Side-chain swaps in a minibinder against RecX

The target was the regulatory protein RecX from Eubacteriales, possibly a single domain of it: MKTITKISRQQNGERYNIFLDEVFFCGVTEDTLIRMNLKKGAKIDEEALKALEEEESKNRCFSYAIYLLGRQNYFEKVLVEKLKRKEYSEEDIQYTLEKLRYYNYLDDSRLTEAFVRDKKRFSKKGPRYIAEALRNKGVSQEQITKALEENYSTEEAYENCIGIAEKKLEYYKKKTDDLYQLKSKLYAFLAQRGFSSEVIKRTIEELTKDE

The starting design was a 94-residue minibinder: MKEKFEGLSDEEKIELAKKLLKEVAKSKDPDEIARVALDVLSVVVEAKKRNPKDEDFEEMFDDVLDQVRDLGDKYSALQELENFAEDLYILYLN

Co-folded model of the target and the binder:
């Protein structure tokens, strides 16, 4: 059994440092001070000490997650990976996720739609590339399929494919006169960017029809 | 890592950069990927500055930047690297 020898307010004023037998133990919120009736001179048994440590550990993890989310949006899997790299326990991470979901601070569906639009408009990536990238971020196949169907039409994919291919075609024409080799290089490039075989074949046929 | 680029022409440096990026993309360690990608970008940016109007070099430079962006999309911990590569596109390709 240990004795609270000091309680001091932290710089930010929202938390308090608890000292047990003259040694710093942990920080707690004002709500915890009141709820557990923590006062200078009070004696704390082993069960109460464990409860304080567990509560503080969870609060630290949640506070860090809120700090990260204040700077940018994160897919849930990505946020979990960052918390694991910071060495928070699985228990603290699960508590944090439950709390974040309760307050609606995580929205993978909305972030997925934004990701699709961004890669379509600014990076000009094909749907297959986008799908693979979203899978790596922990998005379900169902959500990926829906987001692509709603935000990346086949005609938009063809337009992007044509635009990228025109530029690359001019470069490849300077390197070879062999039409078969030219088409092969162009196909490989467009496939790597994530366009479907159907879109690529249509694109190459359109761009090389006068050759 | 800089010693791997010693004695190489700017064109050879970019080809080595592409090779290193392909090899490190197989790593399971995001910190290793980030370090290699940053070293490669450093080399490629300097080579771009020395060759501002060479069309073949510009295509090779664009390929390296795309590979870096792909790594950022593939590995969630590397989102900052993707942002940095995008800033380079704006700065040097606009």

The site on RecX was mostly helical and rich in lysine and arginine. On the binder's third helix, E55, D56, E59 and D63 faced the target's K168, Y171, K174 and K175, while D66, D70 and D73 met the target's R193, K125, Y129 and K119. The binder's second and fourth helices added salt bridges, the pairing of oppositely charged side chains. All the structures and binding changes described here were computed from predicted interfaces, and none was measured.

The first mutant was D56Y+D66Y+Q79V. The binder's D56 had bonded to the target's Y171 and K175, D66 had paired with its R193, and Q79 had grazed its Q72 and Y74. The modelled interface deteriorated sharply, and the start remained the running best. No reliable binding arrangement emerged. Trading acids for bulky rings may have cost too much attraction, but no single swap could be blamed.

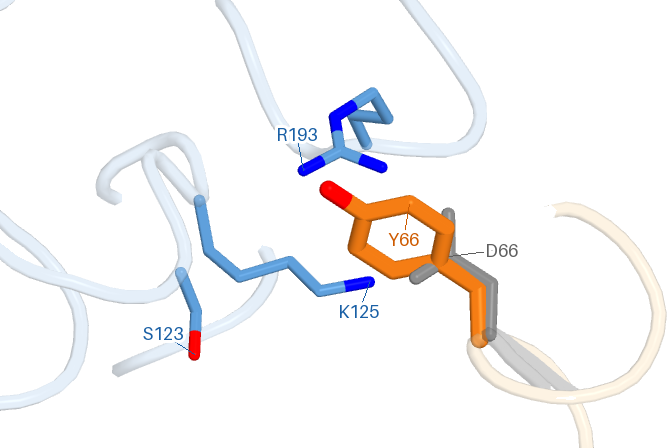
D66Y overlaid on the earlier design's pose, with the old side chain in gray, the new one in orange, and the target's S123, K125 and R193 in blue. Each close-up shows one of several predicted models, with close polar atoms joined by dashes; the text goes by what most predictions agree on, which may be fewer bonds.

R69E reversed the charge of a third-helix arginine that only brushed the target's S123 and Y129. It was expected to enhance affinity and became the running best. The glutamate formed a salt bridge with the target's K119 and a hydrogen bond to its S123, and the binder's S76 and Q79 gained hydrogen bonds too. An acid probably suited this lysine-lined spot better than another positive charge.

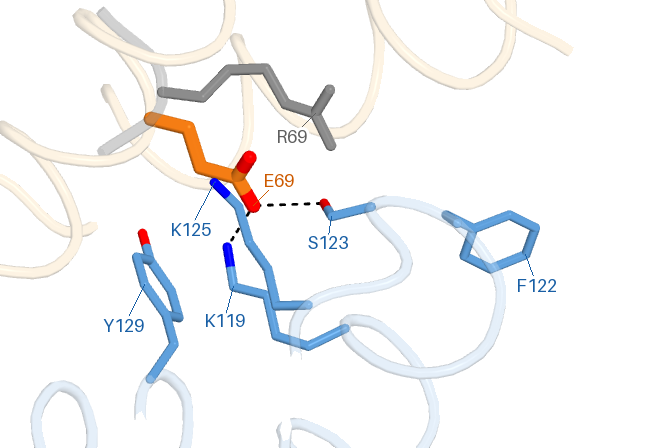
R69E among the target's K119, F122, S123, K125 and Y129.

A77D changed a loop alanine whose contact was a backbone hydrogen bond with the target's E81. Predicted affinity stayed about level, so the swap was left behind. The aspartate did pair with the target's R85, but exposed salt bridges often barely repay the cost of shedding water, which may have been the case here.

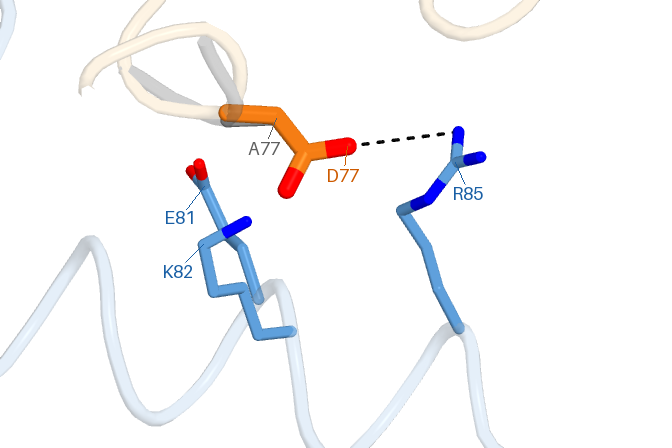
A77D beside the target's E81, K82 and R85.

In the fourth helix, Q79H replaced a glutamine that hydrogen-bonded to the backbone of the target's N73 and lay against its Y74 and V78. The modelled interface scarcely changed in quality, and glutamine stayed. Histidine kept the packing and bonded to the target's Q72 instead, apparently an even trade.

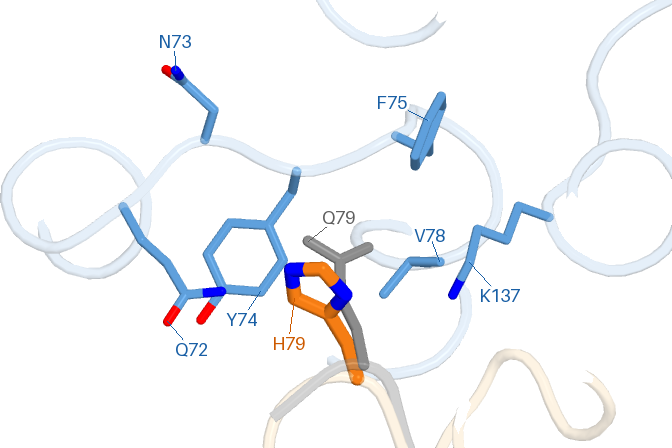
Q79H with the target's Q72, N73, Y74 and V78.

E82S shortened a fourth-helix glutamate that had formed a salt bridge with the target's K119. The modelled interface improved, and the swap joined R69E in the running best. Serine held the same lysine through a hydrogen bond. The binder's E69, D73 and E86 also gathered around that lysine, so removing an acid may have eased repulsion among them.

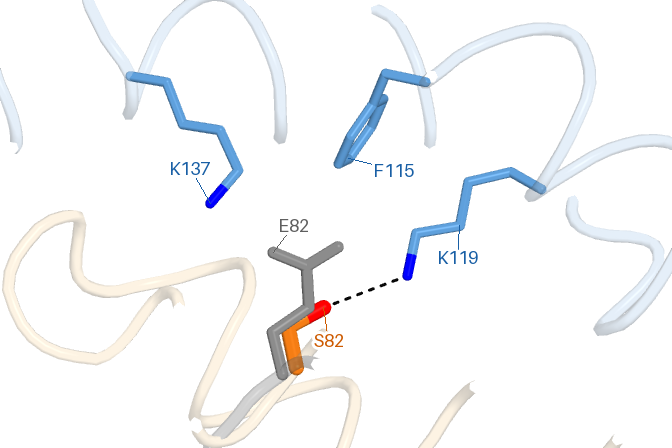
E82S near the target's F115, K119 and K137.

Next came E59R+E69L+E86D. The binder's E59 had paired with the target's K168 and rested on its Y171, E69 had engaged its K119, S123 and K125, and E86, in the fourth helix, had met its K119 and F122. Together the swaps were expected to reduce affinity greatly, and they were dropped. The mutant could not be placed on RecX with confidence. Losing acids and adding an arginine near lysines plausibly hurt, though the individual effects could not be separated.

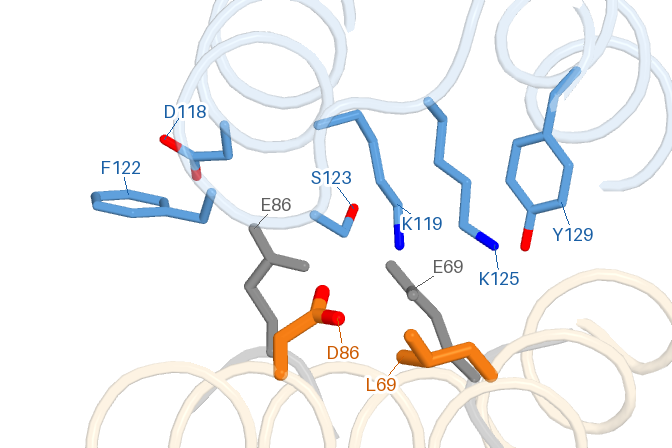
E69L and E86D overlaid on the earlier design's pose, with the target's D118, K119, F122, S123 and K125.

E69T changed position 69 alone, where glutamate bridged the target's K119 and K125 and hydrogen-bonded to its S123. The modelled interface deteriorated, so glutamate was retained. Threonine made only glancing contact with the target's K119 and Y129, and the binder's S82 lost its hydrogen bond. A short, neutral side chain probably lacked both the reach and the charge to hold the lysines.

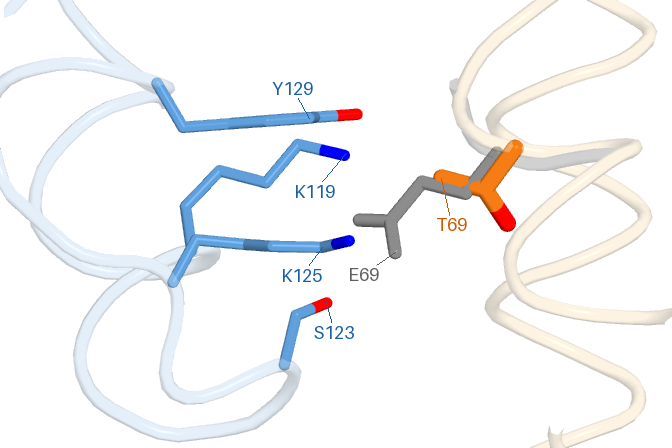
E69T with the target's K119, S123, K125 and Y129.

One helical turn along, D73M replaced an aspartate that paired with the target's K119, hydrogen-bonded to its Y129, nestled against its Y129 and A133, and had a backbone hydrogen bond with its N136. This was expected to reduce affinity substantially and was not kept. Methionine lay against only the target's F115, and the binder's E69 and D70 lost polar contacts as well. A greasy contact seemed a poor substitute for that network.

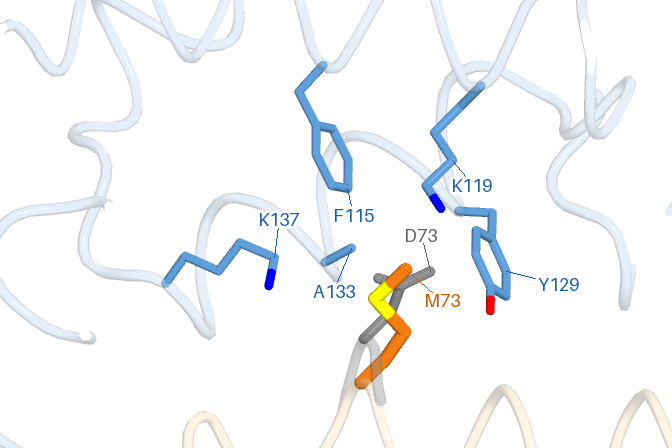
D73M among the target's F115, K119, Y129, A133 and K137.

E59W put tryptophan early in the third helix, where glutamate had paired with the target's K168 and leaned on its Y171. The modelled interface deteriorated, leaving the running best unchanged. The ring settled against the target's K167 and K168, without the salt bridge or the tyrosine contact, and the binder's E55 and D56 lost or changed partners. Tryptophan may have been too large to sit well there.

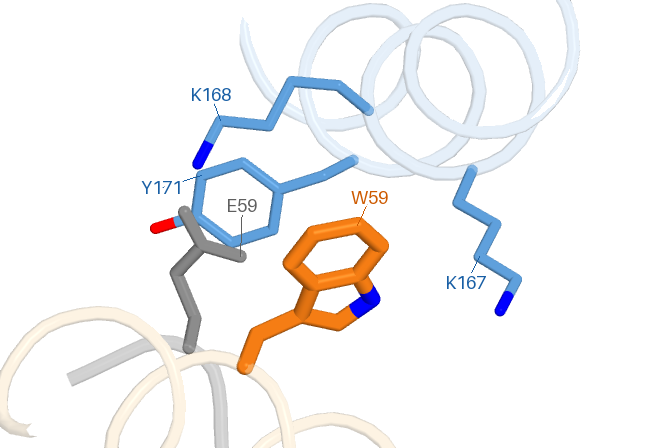
E59W beside the target's K167, K168 and Y171.

Q79E put a charge on the residue that touched the target's N73, Y74 and V78. Expected affinity was essentially unmoved, and the swap was set aside. Glutamate kept the contact with the target's V78 and found a salt bridge to its K137, which perhaps just offset the contacts given up.

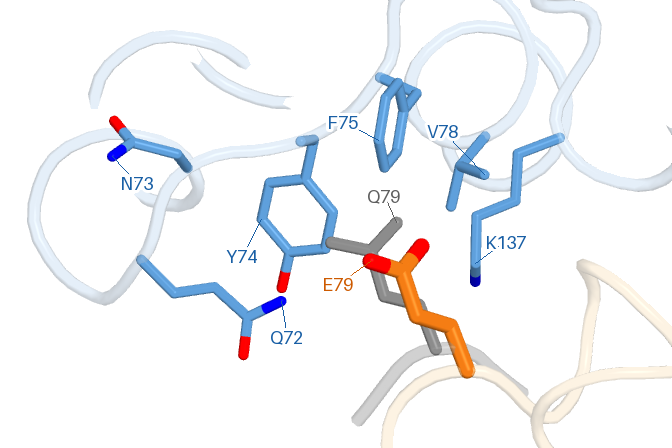
Q79E with the target's N73, Y74, V78 and K137.

D73T placed a small, neutral residue where aspartate engaged the target's K119, Y129, A133 and N136. The modelled interface deteriorated severely, and aspartate stayed. Threonine preserved the contacts with the target's A133 and N136 but lost those with its K119 and Y129. As with methionine, the missing carboxylate looked like the main cause.

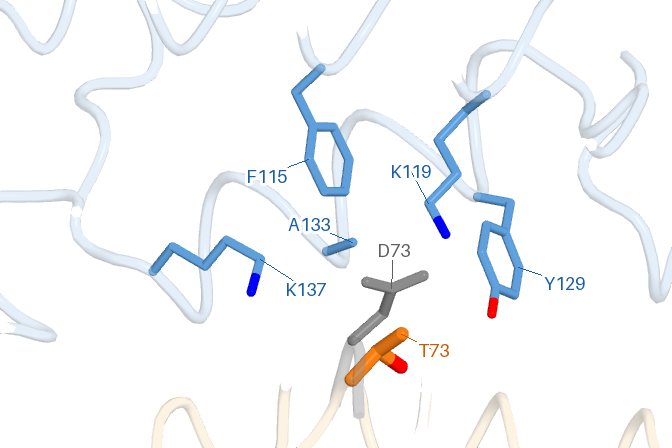
D73T near the target's K119, Y129, A133 and K137.

D66Q removed the charge of a third-helix residue paired with the target's R193. The modelled interface held roughly steady, and the running best kept its aspartate. Glutamine hydrogen-bonded to the target's K125 and R193, suggesting that a neutral polar group could stand in for the acid at this position.

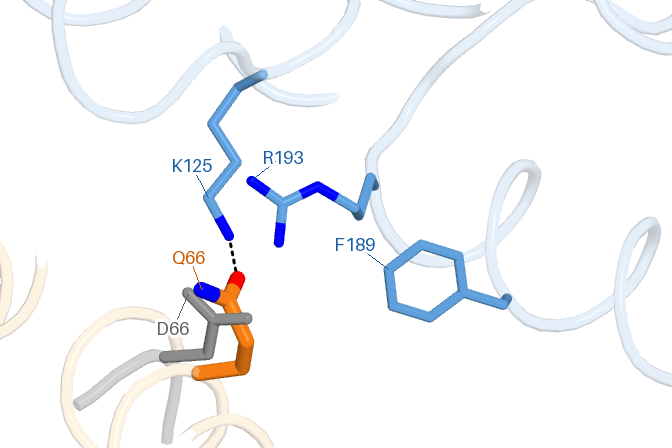
D66Q with the target's K125, F189 and R193.

D31W+D66L+E69L exchanged acids for hydrophobic residues. The binder's D31, in the second helix, had paired with the target's R85, D66 with its R193, and E69 with its K119 and K125. A large reduction in affinity was expected, and none of the swaps was carried forward. There was no trustworthy pose to inspect. Lost charge pairing was a likely reason, consistent with E69T, but each swap's share was unknown.

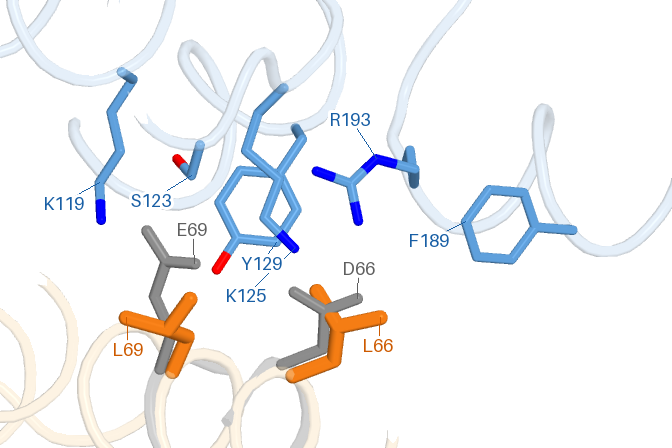
E69L and D66L overlaid on the earlier design's pose, with the target's K119, K125, Y129 and R193.

E69R restored the starting arginine in place of the glutamate that held the target's K119, S123 and K125. The modelled interface deteriorated markedly, and the mutant was discarded. Arginine still hydrogen-bonded to the target's S123, but it made no salt bridge and brought its positive charge close to the target's R193. That repulsion may explain why it fared worse than neutral threonine.

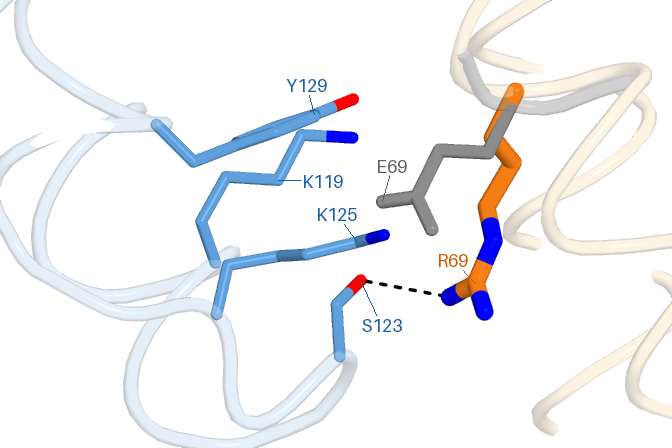
E69R among the target's K119, S123, K125 and Y129.

In D29L+E59V+K74Q, the binder's loop residue D29 had no lasting contact with RecX, E59 had met the target's K168 and Y171, and K74, in the third helix, had a backbone hydrogen bond with the target's N136. The combination was expected to enhance affinity and became the running best. L29 still had no steady partner and Q74 only skimmed the target's N136, while V59 fitted against its K167, K168 and Y171. The binder's D56 shifted to lie along the target's Y171 and pair with its K174. Compact valine may have suited this patch, keeping the tyrosine contact that tryptophan lost, but no mutant isolated its contribution.

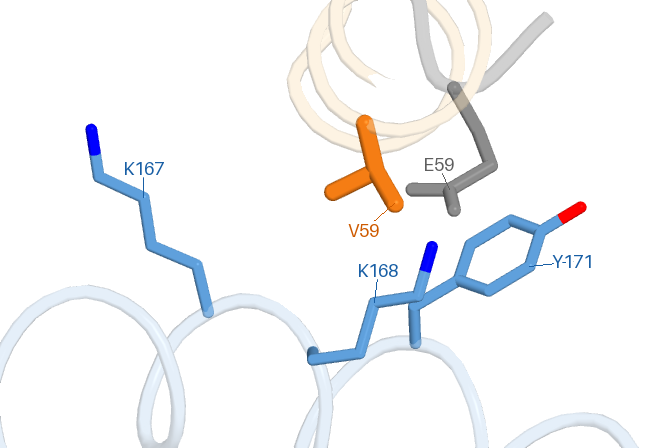
E59V beside the target's K167, K168 and Y171.

D73F introduced an aromatic ring where aspartate now paired with the target's K119 and K137, besides touching its Y129, A133 and N136. The swap was expected to reduce affinity drastically and was rejected. No dependable complex was predicted. Phenylalanine presumably shared the problem of methionine and threonine, the absent carboxylate, and added bulk as well.

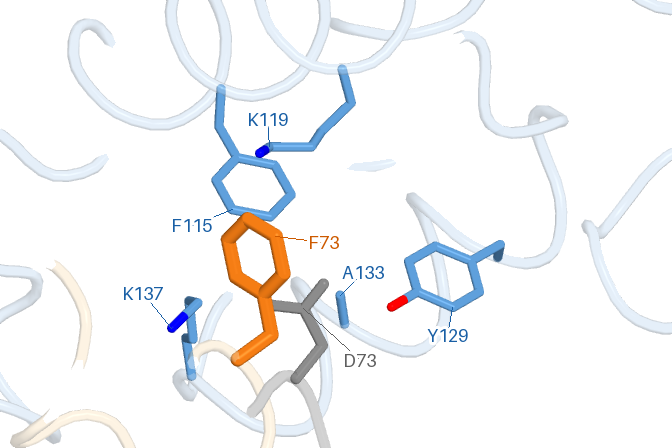
D73F with the target's F115, K119, Y129, A133 and K137.

N94I changed the binder's C-terminal residue, which lightly brushed the target's F122. Predicted affinity was much the same, so asparagine remained. Isoleucine found no consistent partner and probably lay too far out to matter, although some contacts shifted elsewhere.

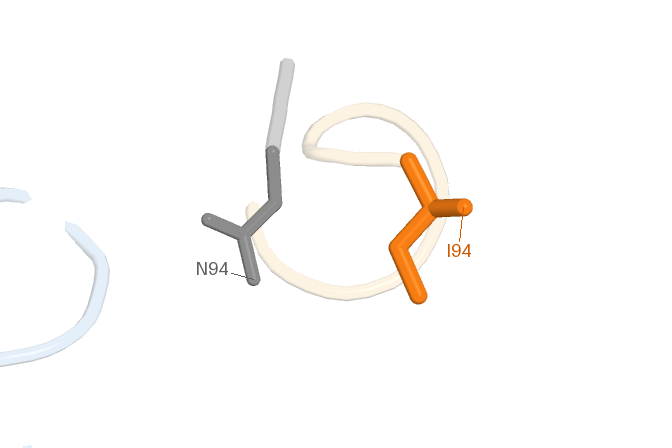
N94I with the old binder overlaid on the new pose, and no target residue near enough to be drawn.

The best design overall carried D29L+E59V+R69E+K74Q+E82S, and its confidently modelled interface was greatly improved over the start: MKEKFEGLSDEEKIELAKKLLKEVAKSKLPDEIARVALDVLSVVVEAKKRNPKDEDFEVMFDDVLDQVEDLGDQYSALQELSNFAEDLYILYLN

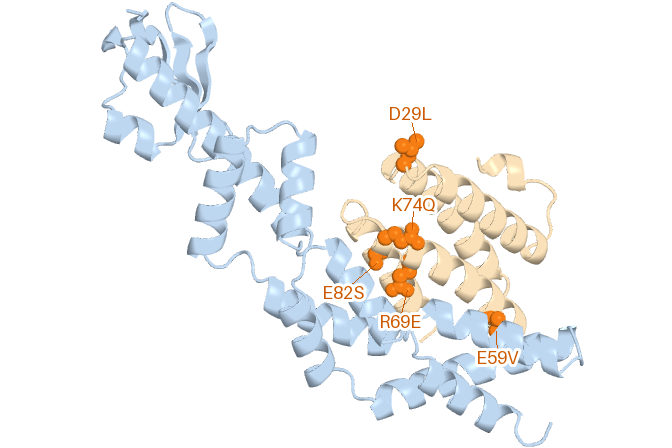
The whole final complex, with the target in pale blue, the binder in pale orange, and the side chains that differ from the start as orange spheres.

The predictions favored a binder that laid an acidic helix along the lysines and arginines of RecX. Binder positions 69 and 73 stood out: glutamate at 69 to reach the target's K119, S123 and K125, and aspartate at 73 to engage its K119, Y129 and K137. The binder's D31, D56, E58, D62, D63, D70, E80 and E86 supplied surrounding salt bridges, though none was tested alone, and its M60 and I90 rested on the target's Y171 and F122.

Acid was not favored everywhere. Serine outranked glutamate at binder position 82, and position 66 did about as well with glutamine as with aspartate. Position 79 accepted glutamine, histidine or glutamate, and the swaps at 77 and 94 made little difference. At 59 the best design had a small hydrophobic residue, although it arrived with other swaps. The predictions argued against a positive or short neutral side chain at 69, losing the acid at 73, tryptophan at 59, and replacing several interface acids at once with hydrophobic or positive residues.